# Designing an antibody against a thiamine-binding protein domain

The target is a thiamine-binding protein domain-containing protein from Eubacteriales.

Target sequence: MYGAEIKLVIGEEEDGWGWIMSRMCDDLIESVQQYVMGYYDKILGYEVERMFNEITIRMLSGREDIINDVAGIVEEQVGAKGKIYKLQIRSPLPSENKI

Starting antibody Fv, with VH and VL each numbered sequentially: VH: QVHLVQSGAEVKEPGSSVTVSCKASGGFSKYDIVSWVRQAPGQGLEWMGGILLINGATTSAQRFQGRVTFTADESTTTVYMDLSSLRSDDTAVYYCARSGEREIFILGLIVAIGFDSWGQGTLVTVSS VL: EIVMTQSPATLSLSSGERATLSCRASRSVGKSLAWYQQKPGQAPRLLIYDASKRVTGFSARFAGSGSGTEFTLTISSLQSEDSAIYYCQQLTLDLPYTFGQGTKVEIK

Folding the sequences together gives this model.
Amino acid sequence: MYGAEIKLVIGEEEDGWGWIMSRMCDDLIESVQQYVMGYYDKILGYEVERMFNEITIRMLSGREDIINDVAGIVEEQVGAKGKIYKLQIRSPLPSENKI
Amino acid sequence: QVHLVQSGAEVKEPGSSVTVSCKASGGFSKYDIVSWVRQAPGQGLEWMGGILLINGATTSAQRFQGRVTFTADESTTTVYMDLSSLRSDDTAVYYCARSGEREIFILGLIVAIGFDSWGQGTLVTVSS
Amino acid sequence: EIVMTQSPATLSLSSGERATLSCRASRSVGKSLAWYQQKPGQAPRLLIYDASKRVTGFSARFAGSGSGTEFTLTISSLQSEDSAIYYCQQLTLDLPYTFGQGTKVEIK
Repeated sequence: MYGAEIKLVIGEEEDGWGWIMSRMCDDLIESVQQYVMGYYDKILGYEVERMFNEITIRMLSGREDIINDVAGIVEEQVGAKGKIYKLQIRSPLPSENKI
Repeated sequence: QVHLVQSGAEVKEPGSSVTVSCKASGGFSKYDIVSWVRQAPGQGLEWMGGILLINGATTSAQRFQGRVTFTADESTTTVYMDLSSLRSDDTAVYYCARSGEREIFILGLIVAIGFDSWGQGTLVTVSS
Repeated sequence: EIVMTQSPATLSLSSGERATLSCRASRSVGKSLAWYQQKPGQAPRLLIYDASKRVTGFSARFAGSGSGTEFTLTISSLQSEDSAIYYCQQLTLDLPYTFGQGTKVEIK
């Protein structure tokens, strides 16, 4: 079981006053969602948070290649428009109680 | 750095109605939840209700039911609050606020997690 | 509807002291709890969401904790710019969303 948490900011500062920035956030989220829809039966968890111009994507899958593909889509869509400041991919660890 | 811009202050007679507008300069996302919160002078915050922009669904707090209406104009990216049958105790600053949100895609669920953007507030004074 | 009760109503402390603000919900809200800071003449600012997640731009001196019905906002070393009214808010699907009545923090 693989998990990913991707945190990104669109723009260099909080300037959600540009109508382009709101559309860029929506376009990014929808592009990732289109990919995820194609692999619905392989994805165990998918959440997107949006606060200001910050986006957090959290994902769980038994397939690391799907996780990596989502990360690639995010990198492509962000491009020069923003910054990915956290990209964490975790393999499952042995634990006594995993929730 | 200015996110939501509201219409200007208003002075109203008892029994009349007021419309407060709220415009996002960057536009609203179709997934935004826009809430209205009021604050009487020297008092706390009171959620009045809101609108989910993707489908136009509205909810109002029970105490405002029948007096408040929330609408959105997609063409101008503006949200409106209409409050009718004004009384002196409706004197307050009225805020629009956009919620930060979490979409739990597998459940088809969008939840508000905190009001991350607020308008500057609109003072509505109801005088006798 | 879920009633949010804050205590104390006013907290007067010296600069550098630790402020502890309490918020209690009449029913469990899980972690669906936000804190706001409001200075005179200004709109509220979101400070904490999900009970403990601090918004970028607020000092690490601010910390939120709790779940269920009991929540705490702590300011570890009170500074003059922290003088404000603080509100908690529950954001469960059990509408309406409700705020506490506020705690005013004053610096002597």

Every structure and outcome here is a computed prediction, and none rests on a binding measurement.

## Step 1: VH positions 26 and 113

Changing VH glycine 26 to glutamine and isoleucine 113 to arginine is predicted to weaken binding greatly. In the starting design, Gly26 of CDR-H1 grazes the target's Gly18, Trp19 and Ser22, while Ile113 of CDR-H3 rests against target Glu49 and Met51. The variant cannot be placed reliably on the target, and either replacement could be responsible. The start remains the running best.

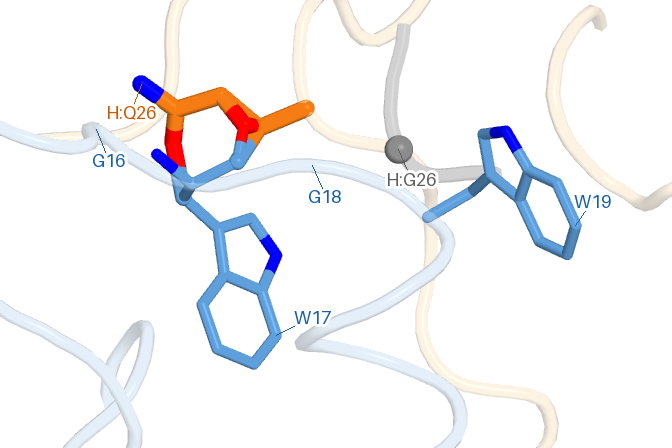
VH glycine 26 to glutamine near target Gly18 and Trp19, with the old side chain gray, the new one orange and target residues blue. These views use one predicted model apiece and draw its polar contacts as dashes; some don't hold up in repeat predictions, and the text doesn't count them.

## Step 2: VH positions 103, 105 and 116

With VH glutamate 103 to glutamine, phenylalanine 105 to threonine and aspartate 116 to tryptophan, predicted affinity is about the same. These CDR-H3 replacements preserve the backbone hydrogen bonds from position 103 to target Val48 and from 105 to target Tyr46. The smaller Thr105 loses touch with target Val36 and Met37. Trp116 still lies against target Met51 and Phe52 but gives up the hydrogen bond to the Phe52 backbone. Nothing is carried forward.

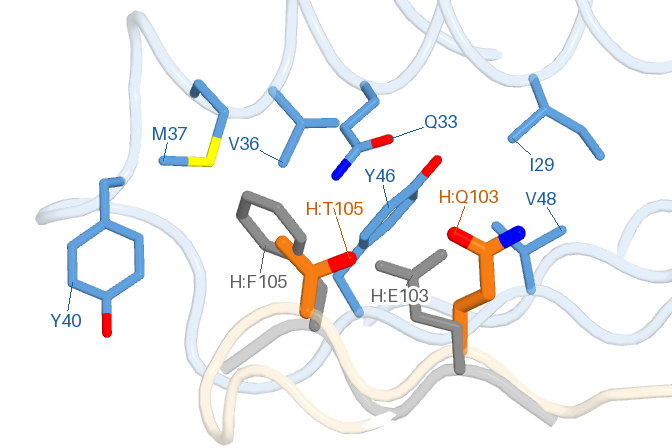
VH phenylalanine 105 to threonine and glutamate 103 to glutamine, with target Val36, Met37, Tyr46 and Val48.

## Step 3: VH position 116

VH aspartate 116 to glutamate is predicted to boost binding. Glutamate keeps aspartate's contacts with target Met51 and Phe52 and adds a salt bridge to target Arg50, probably because its extra methylene lets the same charge reach farther. VH Arg98 also gains a hydrogen bond to target Ser22, and the VH Ser99 backbone gains one to Arg50. This variant becomes the running best.

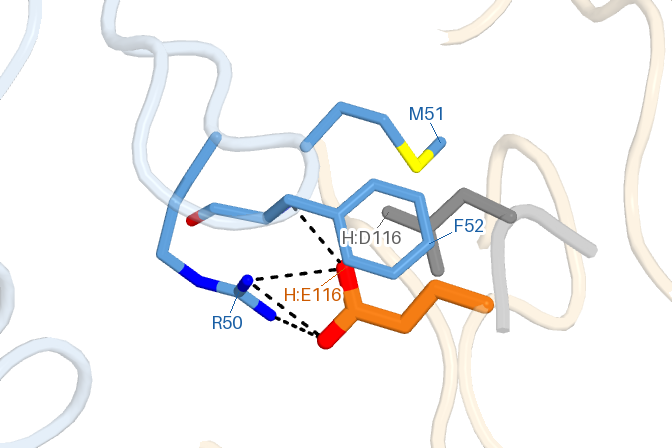
VH aspartate 116 to glutamate, with target Arg50, Met51 and Phe52.

## Step 4: VH position 99

VH serine 99 to proline is expected to reduce affinity sharply. The backbone hydrogen bond to target Arg50 survives, so the contacts do not explain the drop. Proline's ring may fit poorly at the base of CDR-H3 or restrict the loop's shape. Serine stays.

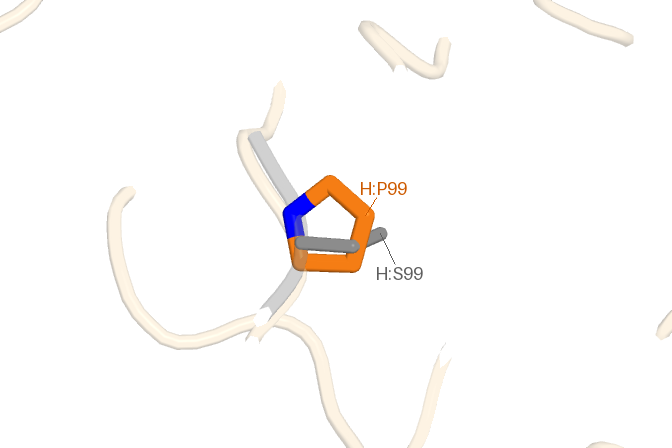
VH serine 99 to proline, with no target residue close enough to be drawn.

## Step 5: VH positions 26, 100 and 114

Predicted affinity is far lower after changing VH glycine 26 to methionine, glycine 100 to valine and glycine 114 to aspartate. In the running best, the Gly26 backbone hydrogen-bonds to target Trp19 and Arg23. Gly100 skims target Arg50 and Met51, and Gly114 skims Met51. The variant has no dependable binding pose. Glycine allows close approach and unusual backbone angles, which any of these replacements might prevent, and all are discarded.

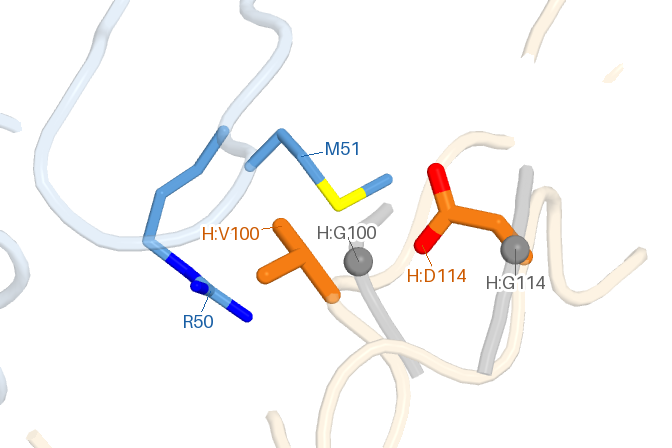
VH glycine 100 to valine and glycine 114 to aspartate, laid onto the earlier design's pose beside target Arg50 and Met51.

## Step 6: VH position 102

Replacing VH arginine 102 with glutamate is predicted to diminish binding severely. Arg102 forms a salt bridge with target Glu49, on a strand that also carries Glu47. The variant's position on the target is uncertain, but reversing the charge would plausibly turn attraction into repulsion. Arginine is retained.

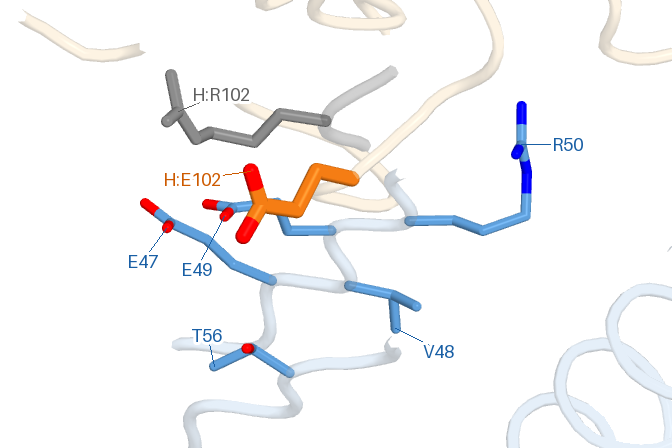
VH arginine 102 to glutamate, laid onto the earlier design's pose beside target Glu47, Glu49 and Arg50.

## Step 7: VH position 113

VH isoleucine 113 to arginine, now on its own, is predicted to weaken binding greatly. The packing against target Glu49 and Met51 gives way to a model with no reliable pose. Although Glu49 might seem to invite a positive partner, this position appears to need a nonpolar side chain against the methionine. This replacement could account for step 1, which leaves the effect of VH Gln26 unknown. Isoleucine stays.

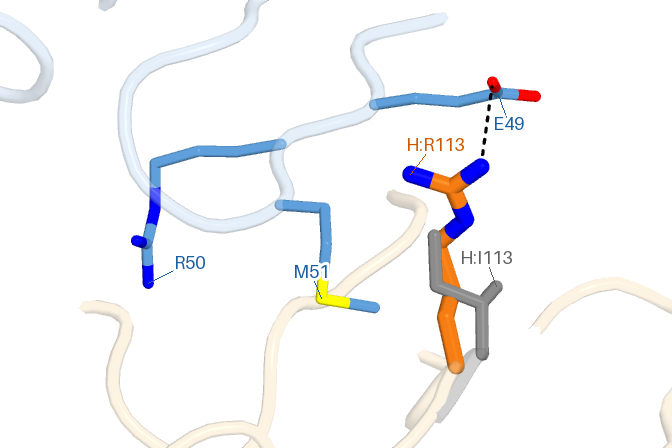
VH isoleucine 113 to arginine, with target Glu49, Arg50 and Met51.

## Step 8: VH position 100

A large fall in predicted affinity follows VH glycine 100 to methionine. Glycine only brushes target Arg50 and Met51, yet with methionine the antibody has no well-defined placement. There may be no room for a side chain, or the loop may need glycine's flexibility. Either reading also fits the valine variant in step 5. The running best is unchanged.

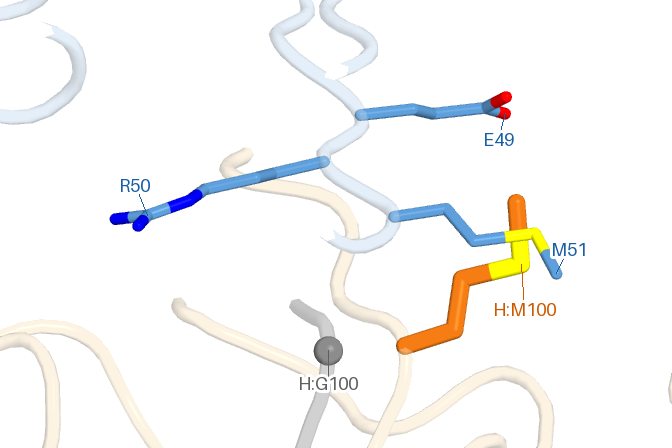
VH glycine 100 to methionine, with target Glu49, Arg50 and Met51.

## Step 9: VH position 101

VH glutamate 101 to tyrosine is expected to enhance affinity. The backbone hydrogen bond with target Arg50 persists, while the salt bridge to that arginine is exchanged for packing against it. An aromatic ring suits arginine's flat, charged end, and VH Glu116 already supplies a countercharge, which may make the exchange worthwhile. VH Tyr31 also gains a hydrogen bond to target Gln33. Tyr101 joins the running best.

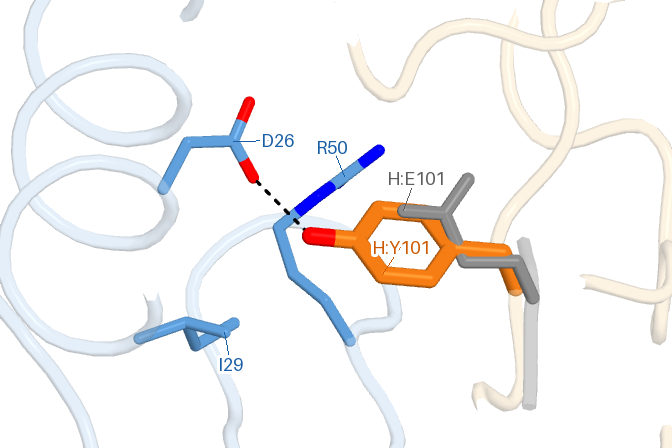
VH glutamate 101 to tyrosine, with target Asp26, Ile29 and Arg50.

## Step 10: VH positions 113, 116 and 117

Together, VH isoleucine 113 to methionine, glutamate 116 to aspartate and serine 117 to tyrosine leave predicted affinity essentially unchanged. Met113 covers target Glu49 and Met51 as isoleucine does, consistent with a nonpolar preference. Asp116 loses the salt bridge to target Arg50, while Tyr117 turns a glancing contact with target Phe52 into packing. Several hydrogen bonds shift or disappear elsewhere. Gains and losses may cancel, and the set is not kept.

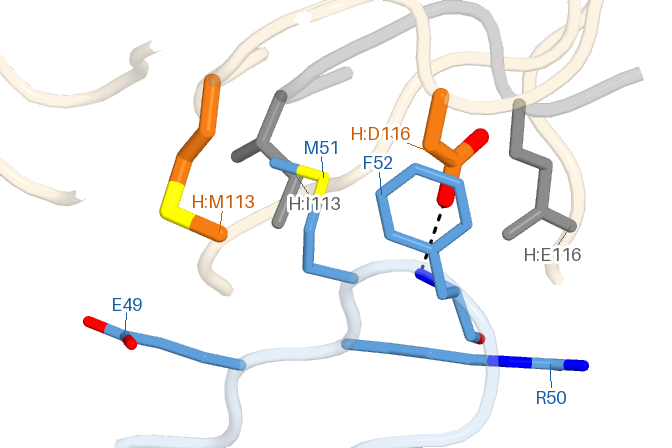
VH glutamate 116 to aspartate and isoleucine 113 to methionine, with target Glu49, Arg50, Met51 and Phe52.

## Step 11: VH positions 103 and 106

VH glutamate 103 to leucine with isoleucine 106 to glutamine is predicted to strengthen binding. Leu103 gives up a hydrogen bond to target Gln33 but keeps its backbone pairing with target Val48, a nonpolar neighbor that should suit it. Whereas Ile106 hardly meets target Leu44 and Tyr46, Gln106 lies against Leu44 and hydrogen-bonds to the backbone of target Ile43. VH Tyr31 switches its hydrogen bond from target Gln33 to Glu30. Both replacements enter the running best, though their contributions cannot be separated.

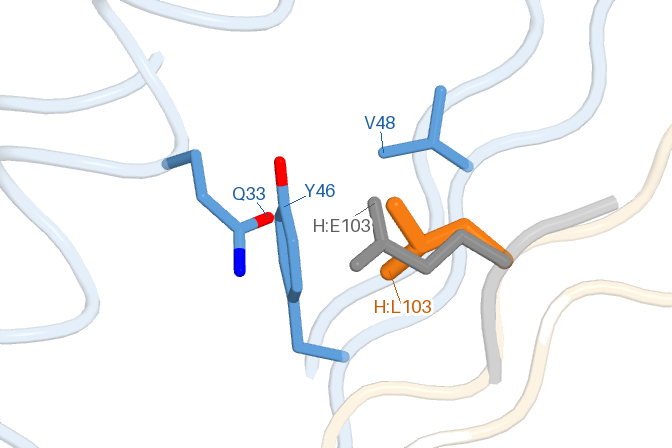
VH glutamate 103 to leucine, with target Gln33, Tyr46 and Val48.

## Step 12: VH position 31

Predicted affinity hardly moves with VH tyrosine 31 to asparagine. This CDR-H1 tyrosine leans on target Ile29 and hydrogen-bonds to Glu30, whereas asparagine only grazes Ile29 and Gln33. The tyrosine's contacts with this helix therefore seem dispensable. The running best keeps Tyr31.

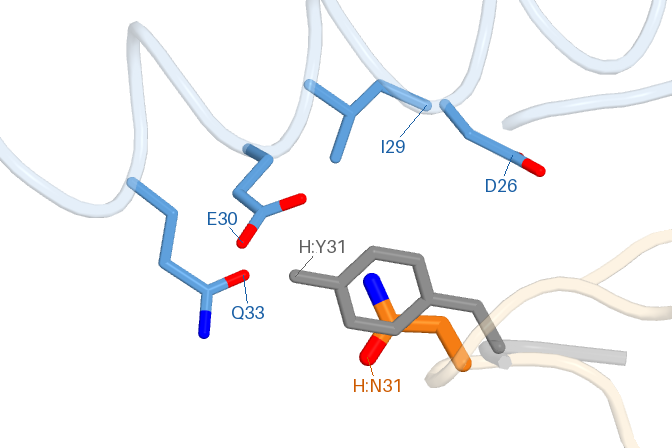
VH tyrosine 31 to asparagine, with target Asp26, Ile29, Glu30 and Gln33.

## Step 13: VH position 104

VH isoleucine 104 to valine is expected to leave affinity much as it is. The shorter side chain loses its packing against target Glu47 and only brushes Tyr46, and VH Gln106 no longer rests on target Leu44. The VH Gly26 backbone gains a hydrogen bond to target Trp19. Position 104 appears to tolerate slight trimming, but valine is not adopted.

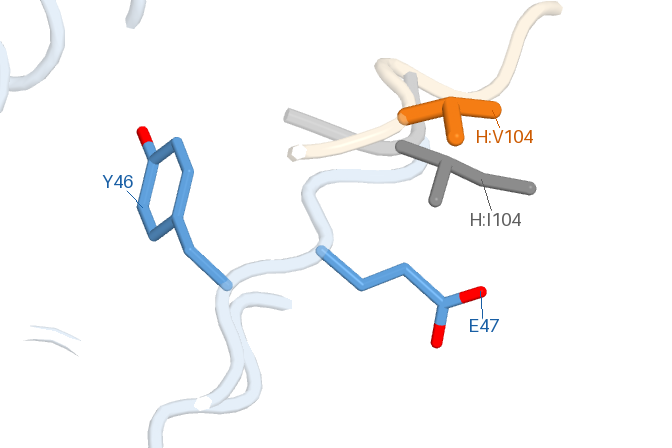
VH isoleucine 104 to valine, with target Tyr46 and Glu47.

## Step 14: VH position 99

With VH serine 99 to lysine, predicted affinity is much lower. The backbone hydrogen bond to target Arg50 remains, and the lost packing of VH Gln106 on target Leu44 is a poor explanation, since step 13 tolerates it. Proline and lysine differ greatly yet fare alike, suggesting that a small serine supports the loop's own structure. Ser99 is kept.

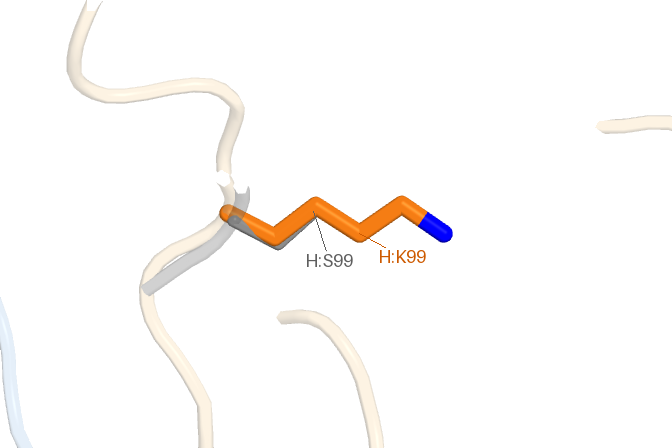
VH serine 99 to lysine, with no target residue near enough to be drawn.

## Step 15: VH positions 30, 31 and 105

Combining VH lysine 30 to histidine, tyrosine 31 to asparagine and phenylalanine 105 to leucine is predicted to boost binding. His30 has no lasting target contact, so lysine's salt bridge to target Glu30 is lost. Asn31 trades tyrosine's contacts for a hydrogen bond to target Gln33. Leu105 lets go of target Val36 but keeps the nonpolar packing against Met37, Tyr40 and Tyr46, along with the Tyr46 backbone hydrogen bond.

The contacts do not clearly explain the gain. Asn31 alone makes little difference in step 12, so the benefit may come from the other replacements or from the combination. All three pass into the running best.

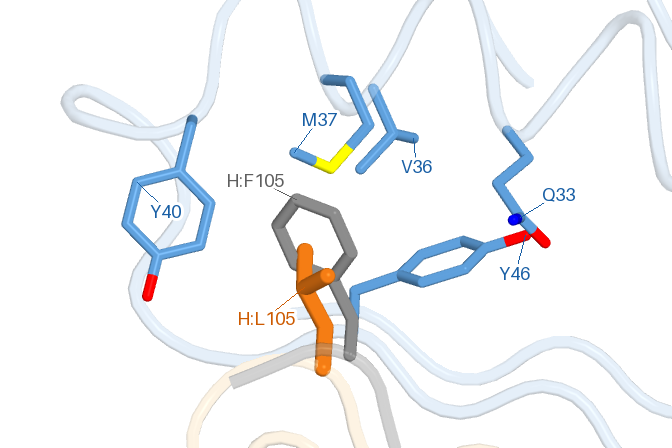
VH phenylalanine 105 to leucine, with target Val36, Met37, Tyr40 and Tyr46.

## Step 16: VH positions 105 and 116, VL position 55

VH leucine 105 to phenylalanine, VH glutamate 116 to aspartate and VL valine 55 to proline together are expected to reduce affinity. Phe105 touches the same target residues as leucine, and Pro55 of CDR-L2 meets target Phe52 as valine does. Asp116 loses the salt bridge to target Arg50, the VH Ser99 backbone loses its hydrogen bond to Arg50, and VH Leu103 stops packing against target Val48. New VL contacts with target Phe52 and Glu54 apparently do not compensate. Step 3 makes Asp116 a plausible cause, but it is not isolated here. The set is dropped.

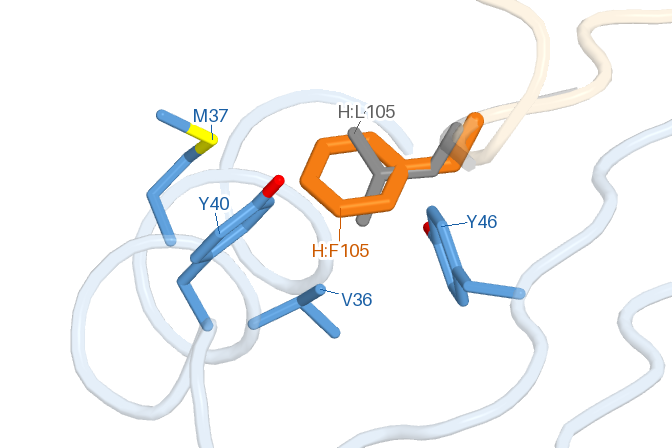
VH leucine 105 to phenylalanine, with target Val36, Met37, Tyr40 and Tyr46.

## What this target wants from a binder

The best design overall comes from step 15, with a confidently modelled interface and far higher predicted affinity than the start. It carries VH His30, Asn31, Tyr101, Leu103, Leu105, Gln106 and Glu116, with VL unchanged.

Final sequence: VH: QVHLVQSGAEVKEPGSSVTVSCKASGGFSHNDIVSWVRQAPGQGLEWMGGILLINGATTSAQRFQGRVTFTADESTTTVYMDLSSLRSDDTAVYYCARSGYRLILQLGLIVAIGFESWGQGTLVTVSS VL: EIVMTQSPATLSLSSGERATLSCRASRSVGKSLAWYQQKPGQAPRLLIYDASKRVTGFSARFAGSGSGTEFTLTISSLQSEDSAIYYCQQLTLDLPYTFGQGTKVEIK

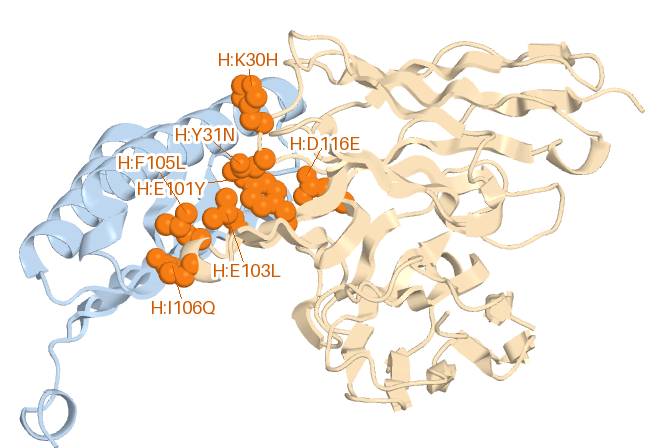
The whole final complex, with the target pale blue, the binder pale orange and side chains that differ from the start as orange spheres.

The predictions favor a CDR-H3 that runs along the target's strand, with the backbones of VH 101, 103 and 105 pairing with target Arg50, Val48 and Tyr46. Around Arg50, they prefer tyrosine at VH 101 and the reach of glutamate at VH 116. Target Glu49 calls for a positive partner at VH 102, while target Met51 suits a nonpolar residue at VH 113. VL Tyr49 and Val55 add cover for target Met51 and Phe52.

Farther along the loop, the favored design places leucines at VH 103 and 105 against the target's nonpolar and aromatic residues, and glutamine at VH 106 against its backbone. These choices are supported only in combinations. VH 31 and 104 appear more forgiving.

The predictions argue against a negative charge at VH 102, arginine at VH 113, added bulk at VH Gly100, and proline or lysine at VH Ser99. VH Gly26 and Gly114 are also prudent to keep, although neither is tested alone.